Side chains at the interface of a minibinder and elongation factor P

A tyrosine on a strand of the target, flanked in sequence by a threonine and an aspartate, gives this site its character: both helices of the starting binder lean on it. The target is elongation factor P from Actinomycetota, and the binder has 67 residues. All structures and changes in binding described here come from computation, and none from experiment.

Target sequence, possibly a single domain: MIEKRSMQFLYRDGADYVFMDDETYDQRNLAPAALGAAAQYLVEQATALILLFGEEVIGVELPAAVELVITETEPGVQGDRVSGARKPATLETGLVVQVPLFIESGERVKVDTRSGDYLSRA

Starting binder, the first lead: SEEEAAEYIAQMEELKAEFEGFLNQRAEVSANGDLSEEEKAALLDALSEKVEGKLDQIKGLKELLAQ

Backbone model:
Amino acid sequence: MIEKRSMQFLYRDGADYVFMDDETYDQRNLAPAALGAAAQYLVEQATALILLFGEEVIGVELPAAVELVITETEPGVQGDRVSGARKPATLETGLVVQVPLFIESGERVKVDTRSGDYLSRA
Amino acid sequence: SEEEAAEYIAQMEELKAEFEGFLNQRAEVSANGDLSEEEKAALLDALSEKVEGKLDQIKGLKELLAQ
């Protein structure tokens, strides 16, 4: 039987991700392999659904969109409404996304957790 | 009794506040660019132990409230 548990990501402990069950407050350490690409969208205190088969973690479900802060990108183009043009931006988690040219470092943006695409300013 | 339940609920809220406080302190240390990696590691370890201790207390109290 597959069970879904709502859990909160607390912090990294070495290579592991420490999660806390929102209902029971039980802790569970997940290896990077259990998270796969989902780890690139996690910030501390974020919530995810952990998929369990018995005691084994078999998957993680993220919200459809999350908010992440850009840590590095080229300076924004002020007053320019160049349609379609985009530039790479590095998020606080290390994920790189393509964003409109007017976006600047330090901005908070919404990202689609399934495609990795920039959705909007947050 | 209603008085005992109210006391346990208040204790639970205080424990949750302390837990969240330690989590926030841990996040602040992790983001602090003025700390060396060695200073960060020591502080993070200490705060993680405090977080774990509070979670243990919360779980214990939650079990009492469930009876």

What happens with E20Q+E52Q, which turns an acid into an amide on each helix?

Prediction: The modelled interface improves, and this mutant becomes the current lead. The binder's Glu20 has no stable partner and Glu52 only grazes target Gln27, whereas Gln20 hydrogen-bonds to target Gln45 and Gln52 to target Tyr11. Amides can both donate and accept hydrogen bonds, which may outweigh the loss of binder Lys59's salt bridge to target Asp26. Neither mutation can be credited alone.

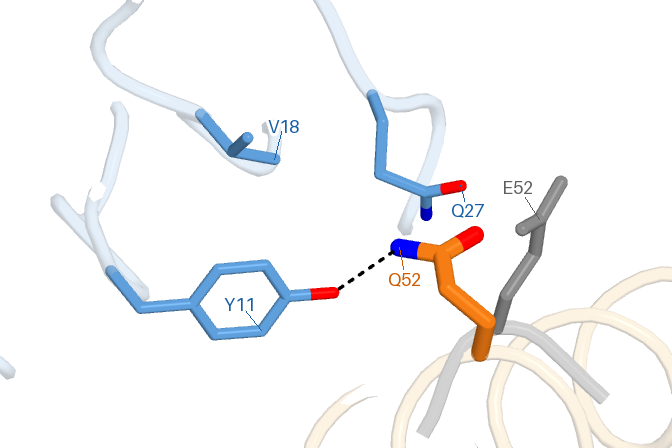
E52Q beside target Tyr11, Val18 and Gln27, with the old side chain gray, the new one orange and target residues blue. Each close-up shows one of several predicted models, with close polar atoms joined by dashes; the text counts only contacts that most of the models share.

How does a charge reversal on the first helix, E13K, fare?

Prediction: The modelled interface deteriorates sharply. The mutant cannot be placed reliably on the target, yet binder Glu13 has no lasting contact in the current lead, so the contacts do not explain the result.

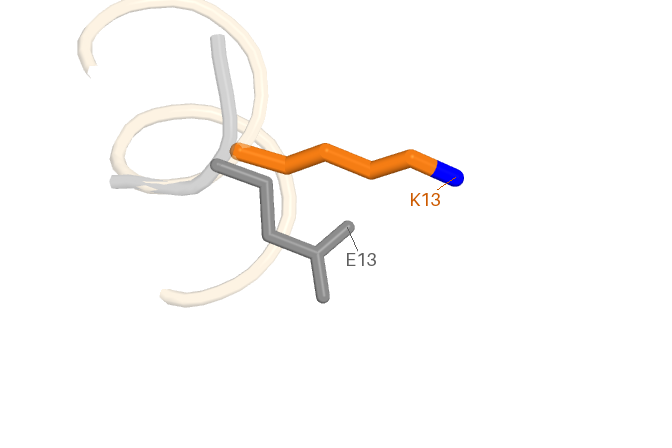
E13K laid onto the lead's pose, with no target residue near enough to draw.

What about two neighbours on that helix, L23I+N24H?

Prediction: A large deterioration follows, leaving the binding pose uncertain. In the current lead, Leu23 rests against target Leu10 and Gln45, and Asn24 hydrogen-bonds to that glutamine. Isoleucine branches closer to the backbone and histidine is bulkier than asparagine, so either could disturb the fit.

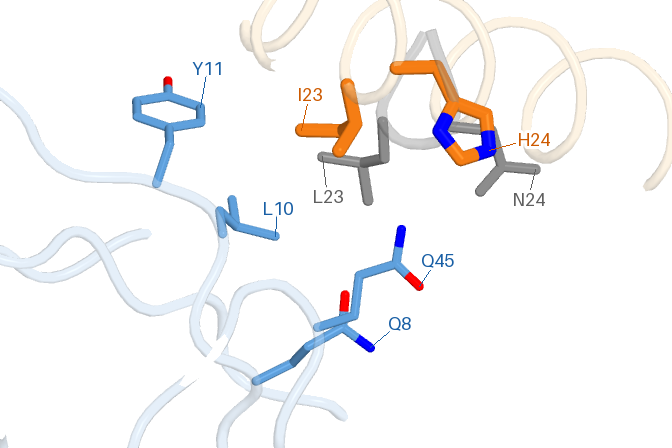
L23I+N24H with target Gln8, Leu10, Tyr11 and Gln45.

On the second helix, what does L55S+K59R do?

Prediction: The modelled interface deteriorates. Binder Leu55 packs against target Met20 and Gln27, while serine instead hydrogen-bonds to Gln27 and the Tyr25 backbone. Binder Arg59 forms a salt bridge with target Asp26, replacing lysine's contact with Tyr25 and hydrogen bond to Gln27. The new polar links probably do not repay the lost packing.

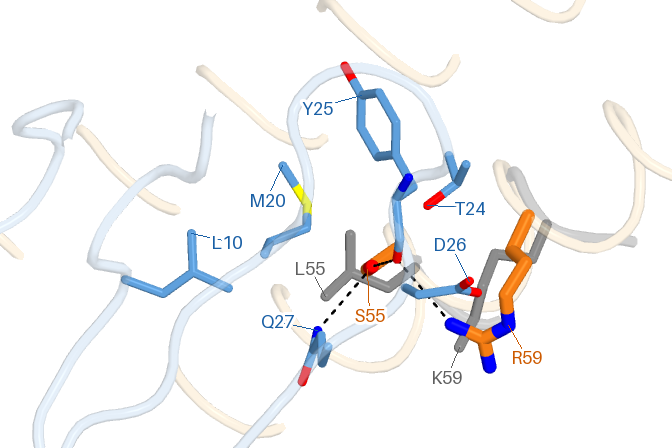
L55S+K59R among target Met20, Tyr25, Asp26 and Gln27.

And if only the lysine changes, as K59T?

Prediction: The modelled interface deteriorates greatly, and no dependable pose emerges. Threonine is probably too short to reach target Tyr25 and Gln27 as Lys59 does, and it is less suited to a helix.

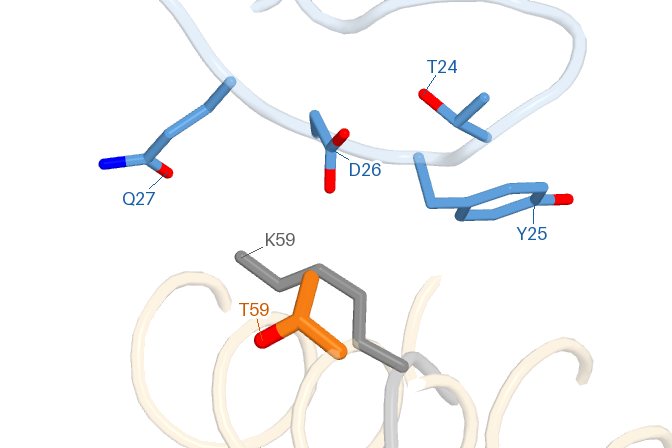
K59T near target Thr24, Tyr25, Asp26 and Gln27.

What comes of L23K+Q52L, adding a charge to one helix and a hydrophobic group to the other?

Prediction: Severe deterioration, with the binder's placement unresolved. Lysine brings charge to where Leu23 meets target Leu10, and leucine cannot make Gln52's hydrogen bond to target Tyr11. This mutant does not separate the two effects.

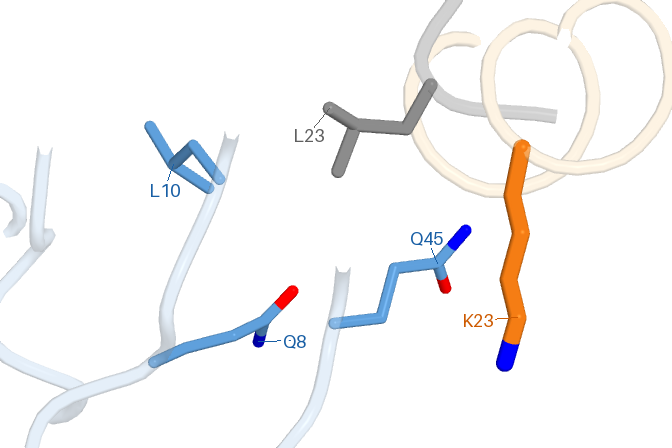
L23K superimposed on the lead's pose, beside target Gln8, Leu10 and Gln45.

How does the second helix take an aromatic ring, I58Y?

Prediction: The modelled interface deteriorates markedly. Binder Ile58 lies against target Tyr25, and although two tyrosines can stack, the mutant finds no convincing pose. The space may suit only a more compact side chain.

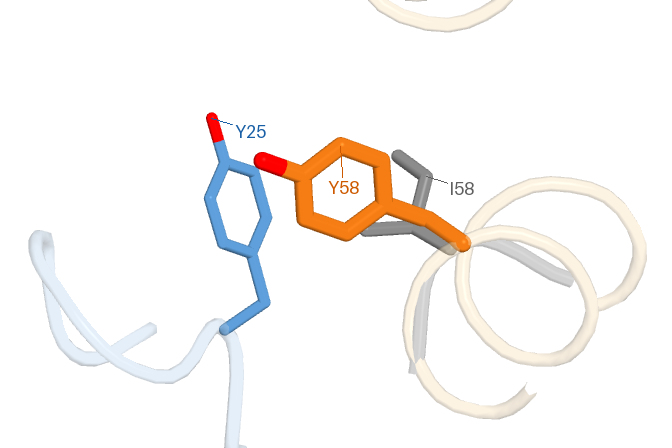
I58Y laid onto the lead's pose, next to target Tyr25.

What should we expect from Q52M+L55Y, a helical turn apart?

Prediction: There is a steep deterioration, and the complex is poorly defined. Methionine gives up the amide that bonds to target Tyr11, and tyrosine may crowd Leu55's place against target Met20 and Gln27. Either or both could be responsible.

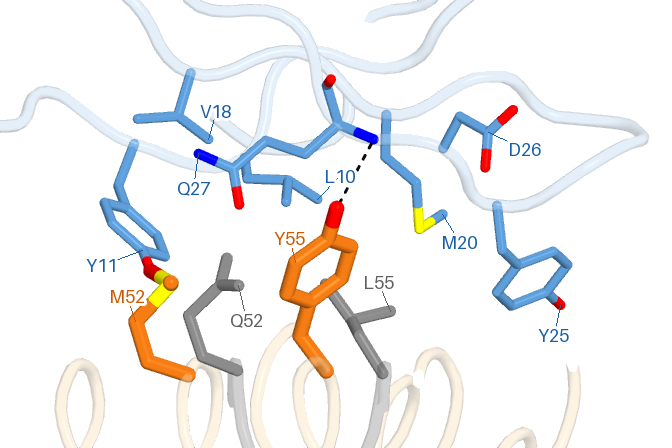
Q52M+L55Y facing target Tyr11, Met20, Tyr25 and Gln27.

Suppose two positive charges go, in R26Y+K62Q. What then?

Prediction: The modelled interface deteriorates heavily, with no trustworthy pose. Binder Arg26 lies on target Tyr11 and pairs with Glu44, while binder Lys62 touches target Thr24. Tyrosine cannot keep the salt bridge, a plausible cost, though the glutamine may also contribute.

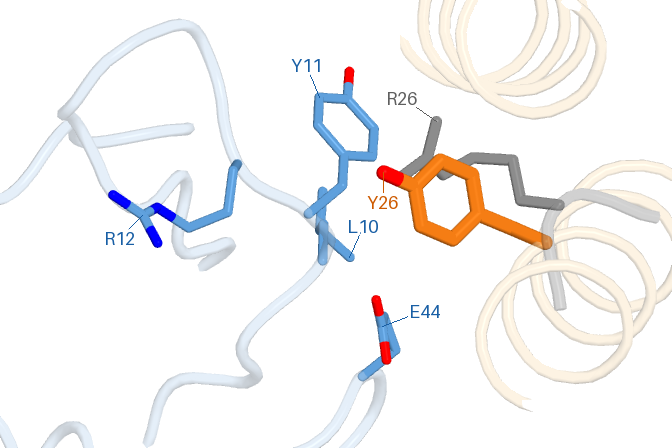
R26Y with target Leu10, Tyr11, Arg12 and Glu44.

What does L23K do by itself?

Prediction: Alone, it is enough for the modelled interface to deteriorate sharply and lose a clear pose. Leu23's place against target Leu10 and Gln45 appears to need a nonpolar side chain, and the earlier isoleucine mutant leaves open whether shape matters too.

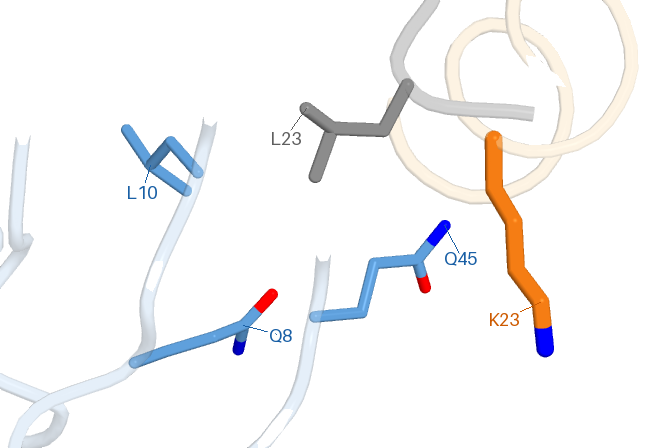
The single mutation L23K overlaid on the lead's pose, with target Gln8, Leu10 and Gln45.

How does F19W+K62R fare, with each side chain larger but chemically similar?

Prediction: The modelled interface deteriorates by a wide margin, and the binder's position becomes doubtful. Tryptophan may be too large for the spot where Phe19, on the first helix, meets target Met20. Arginine could also upset Lys62's contact with target Thr24.

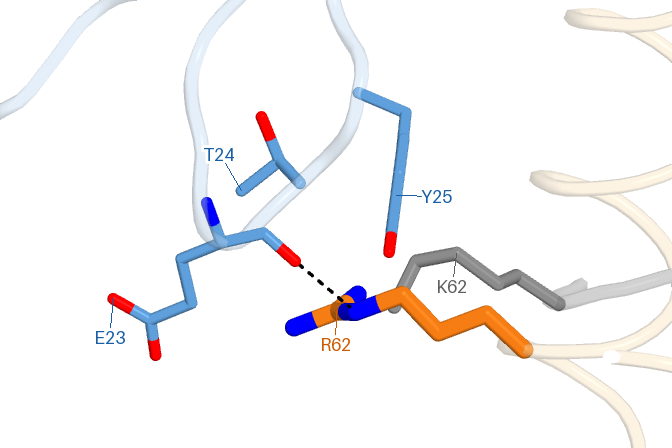
K62R beside target Glu23, Thr24 and Tyr25.

What if both helices become more hydrophobic, through K16L+V51F?

Prediction: The deterioration is large, and no pose can be relied on. Binder Lys16 rests on target Tyr25, and binder Val51 on target Tyr11. Leucine may lack lysine's reach, or phenylalanine may overfill valine's space.

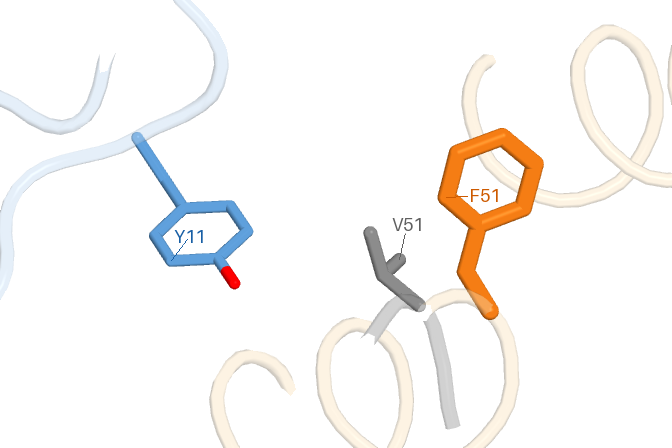
V51F laid onto the lead's pose, by target Tyr11.

What does a long, charged side chain on the first helix bring, as in A27K?

Prediction: The modelled interface deteriorates. Binder Ala27 makes no regular contact, and lysine merely brushes target Glu44 and Gln45. With no salt bridge formed, the nearby acid seems to offer little in return for losing a helix-favoring alanine.

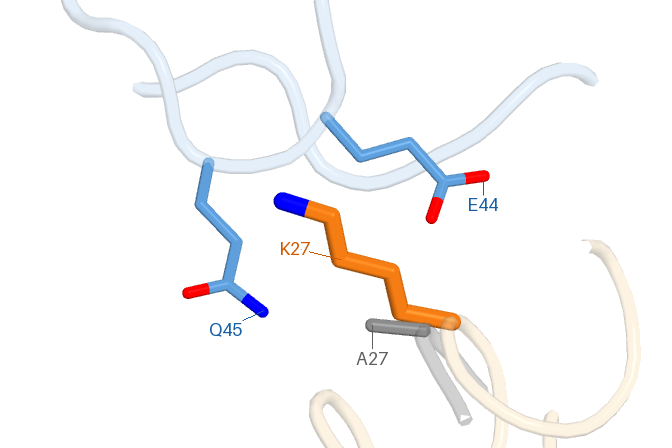
A27K near target Glu44 and Gln45.

And a lysine on the second helix, Q52K?

Prediction: The modelled interface improves, making this mutant the current lead. Gln52's hydrogen bond to target Tyr11 gives way to a glancing touch, so that bond is evidently dispensable. Elsewhere, binder Phe19 gains contact with target Leu10. A small shift in seating, or attraction to this acidic target, might be the reason, but lysine's own contacts do not settle it.

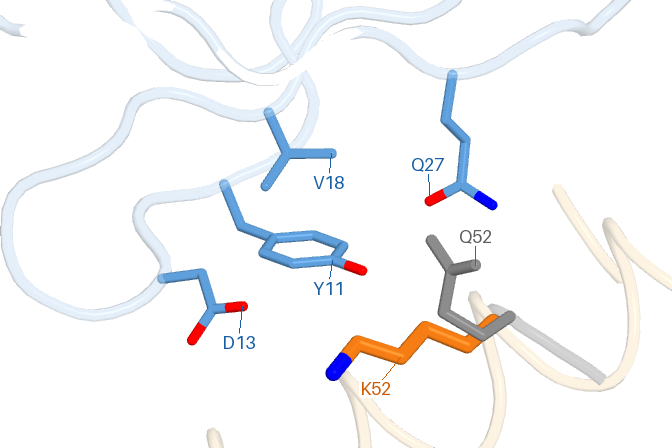
Q52K with target Tyr11, Asp13, Val18 and Gln27.

What follows when F19I trades a ring for a smaller, branched side chain?

Prediction: The modelled interface improves greatly, and the mutation joins the current lead. Phe19 touches target Leu10 and Met20, whereas Ile19 keeps only Leu10. Binder Met12 and Glu13 now reach target Tyr25, and binder Lys16 reaches Met20, although binder Arg26 stops packing against target Tyr11 and binder Leu55 against Tyr25. Less bulk probably lets the first helix settle closer, a reading consistent with the tryptophan mutant.

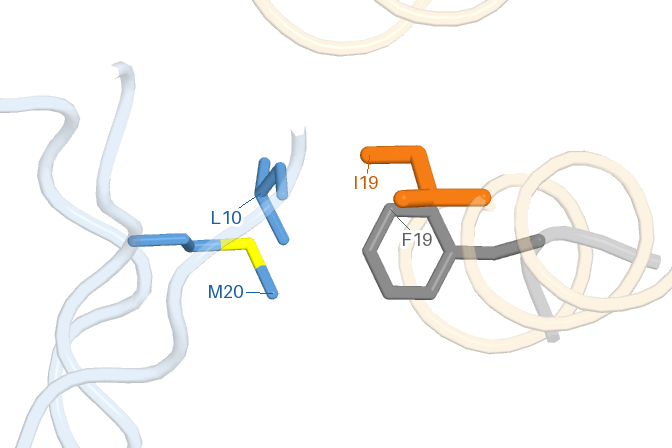
F19I against target Leu10 and Met20.

What is the effect of M12Q+I58V, one more polar and the other shorter?

Prediction: The modelled interface deteriorates strongly. Binder Met12 and Ile58 both press on target Tyr25, and neither replacement holds a lasting contact. Binder Ile19 picks up Tyr25, but Glu13 loses it, Lys16 leaves target Met20, and Gln20 no longer bonds to target Gln45. Weaker packing around the tyrosine seems to shift the binder, though the two mutations cannot be told apart.

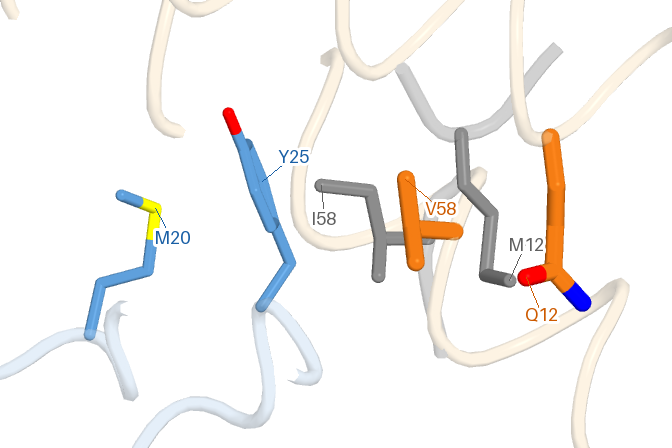
M12Q+I58V around target Met20 and Tyr25.

The best design overall carries E20Q+E52K+F19I. Its modelled interface is confidently placed and much improved over the start.

Final sequence: SEEEAAEYIAQMEELKAEIQGFLNQRAEVSANGDLSEEEKAALLDALSEKVKGKLDQIKGLKELLAQ

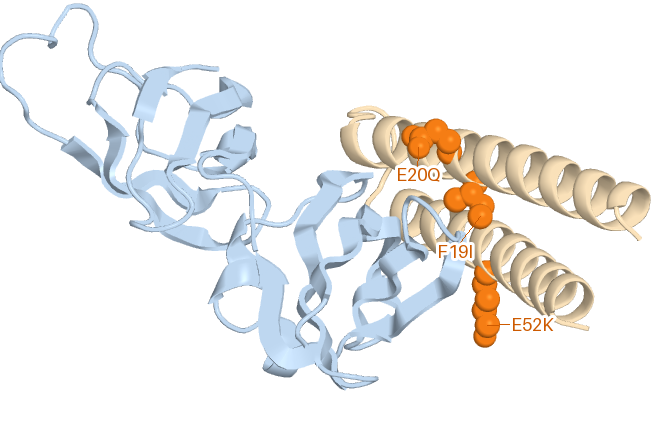
The whole final complex, with the target pale blue, the binder pale orange and the side chains that differ from the start as orange spheres.

What does this target want from a binder? The predictions favor medium-sized aliphatic side chains at the centre: binder Ile19, Leu23 and Leu55 over target Leu10, with Leu55 also on Met20, binder Met12 and Ile58 on target Tyr25, and binder Val51 on target Tyr11. The long side chains of binder Glu13 and Lys16 add cover for Tyr25.

Around that centre, they favor amides at binder positions 20 and 24 for target Gln45, positive charges at 26 and 62 for target Glu44 and Asp26, and lysine at 52 and 59. They disfavor lysine at 13, 23 or 27, tyrosine at 58 and threonine at 59. With less certainty, because the mutations come in pairs, they also argue against adding larger rings at 19, 51 or 55 and against trading hydrophobic packing for polar side chains.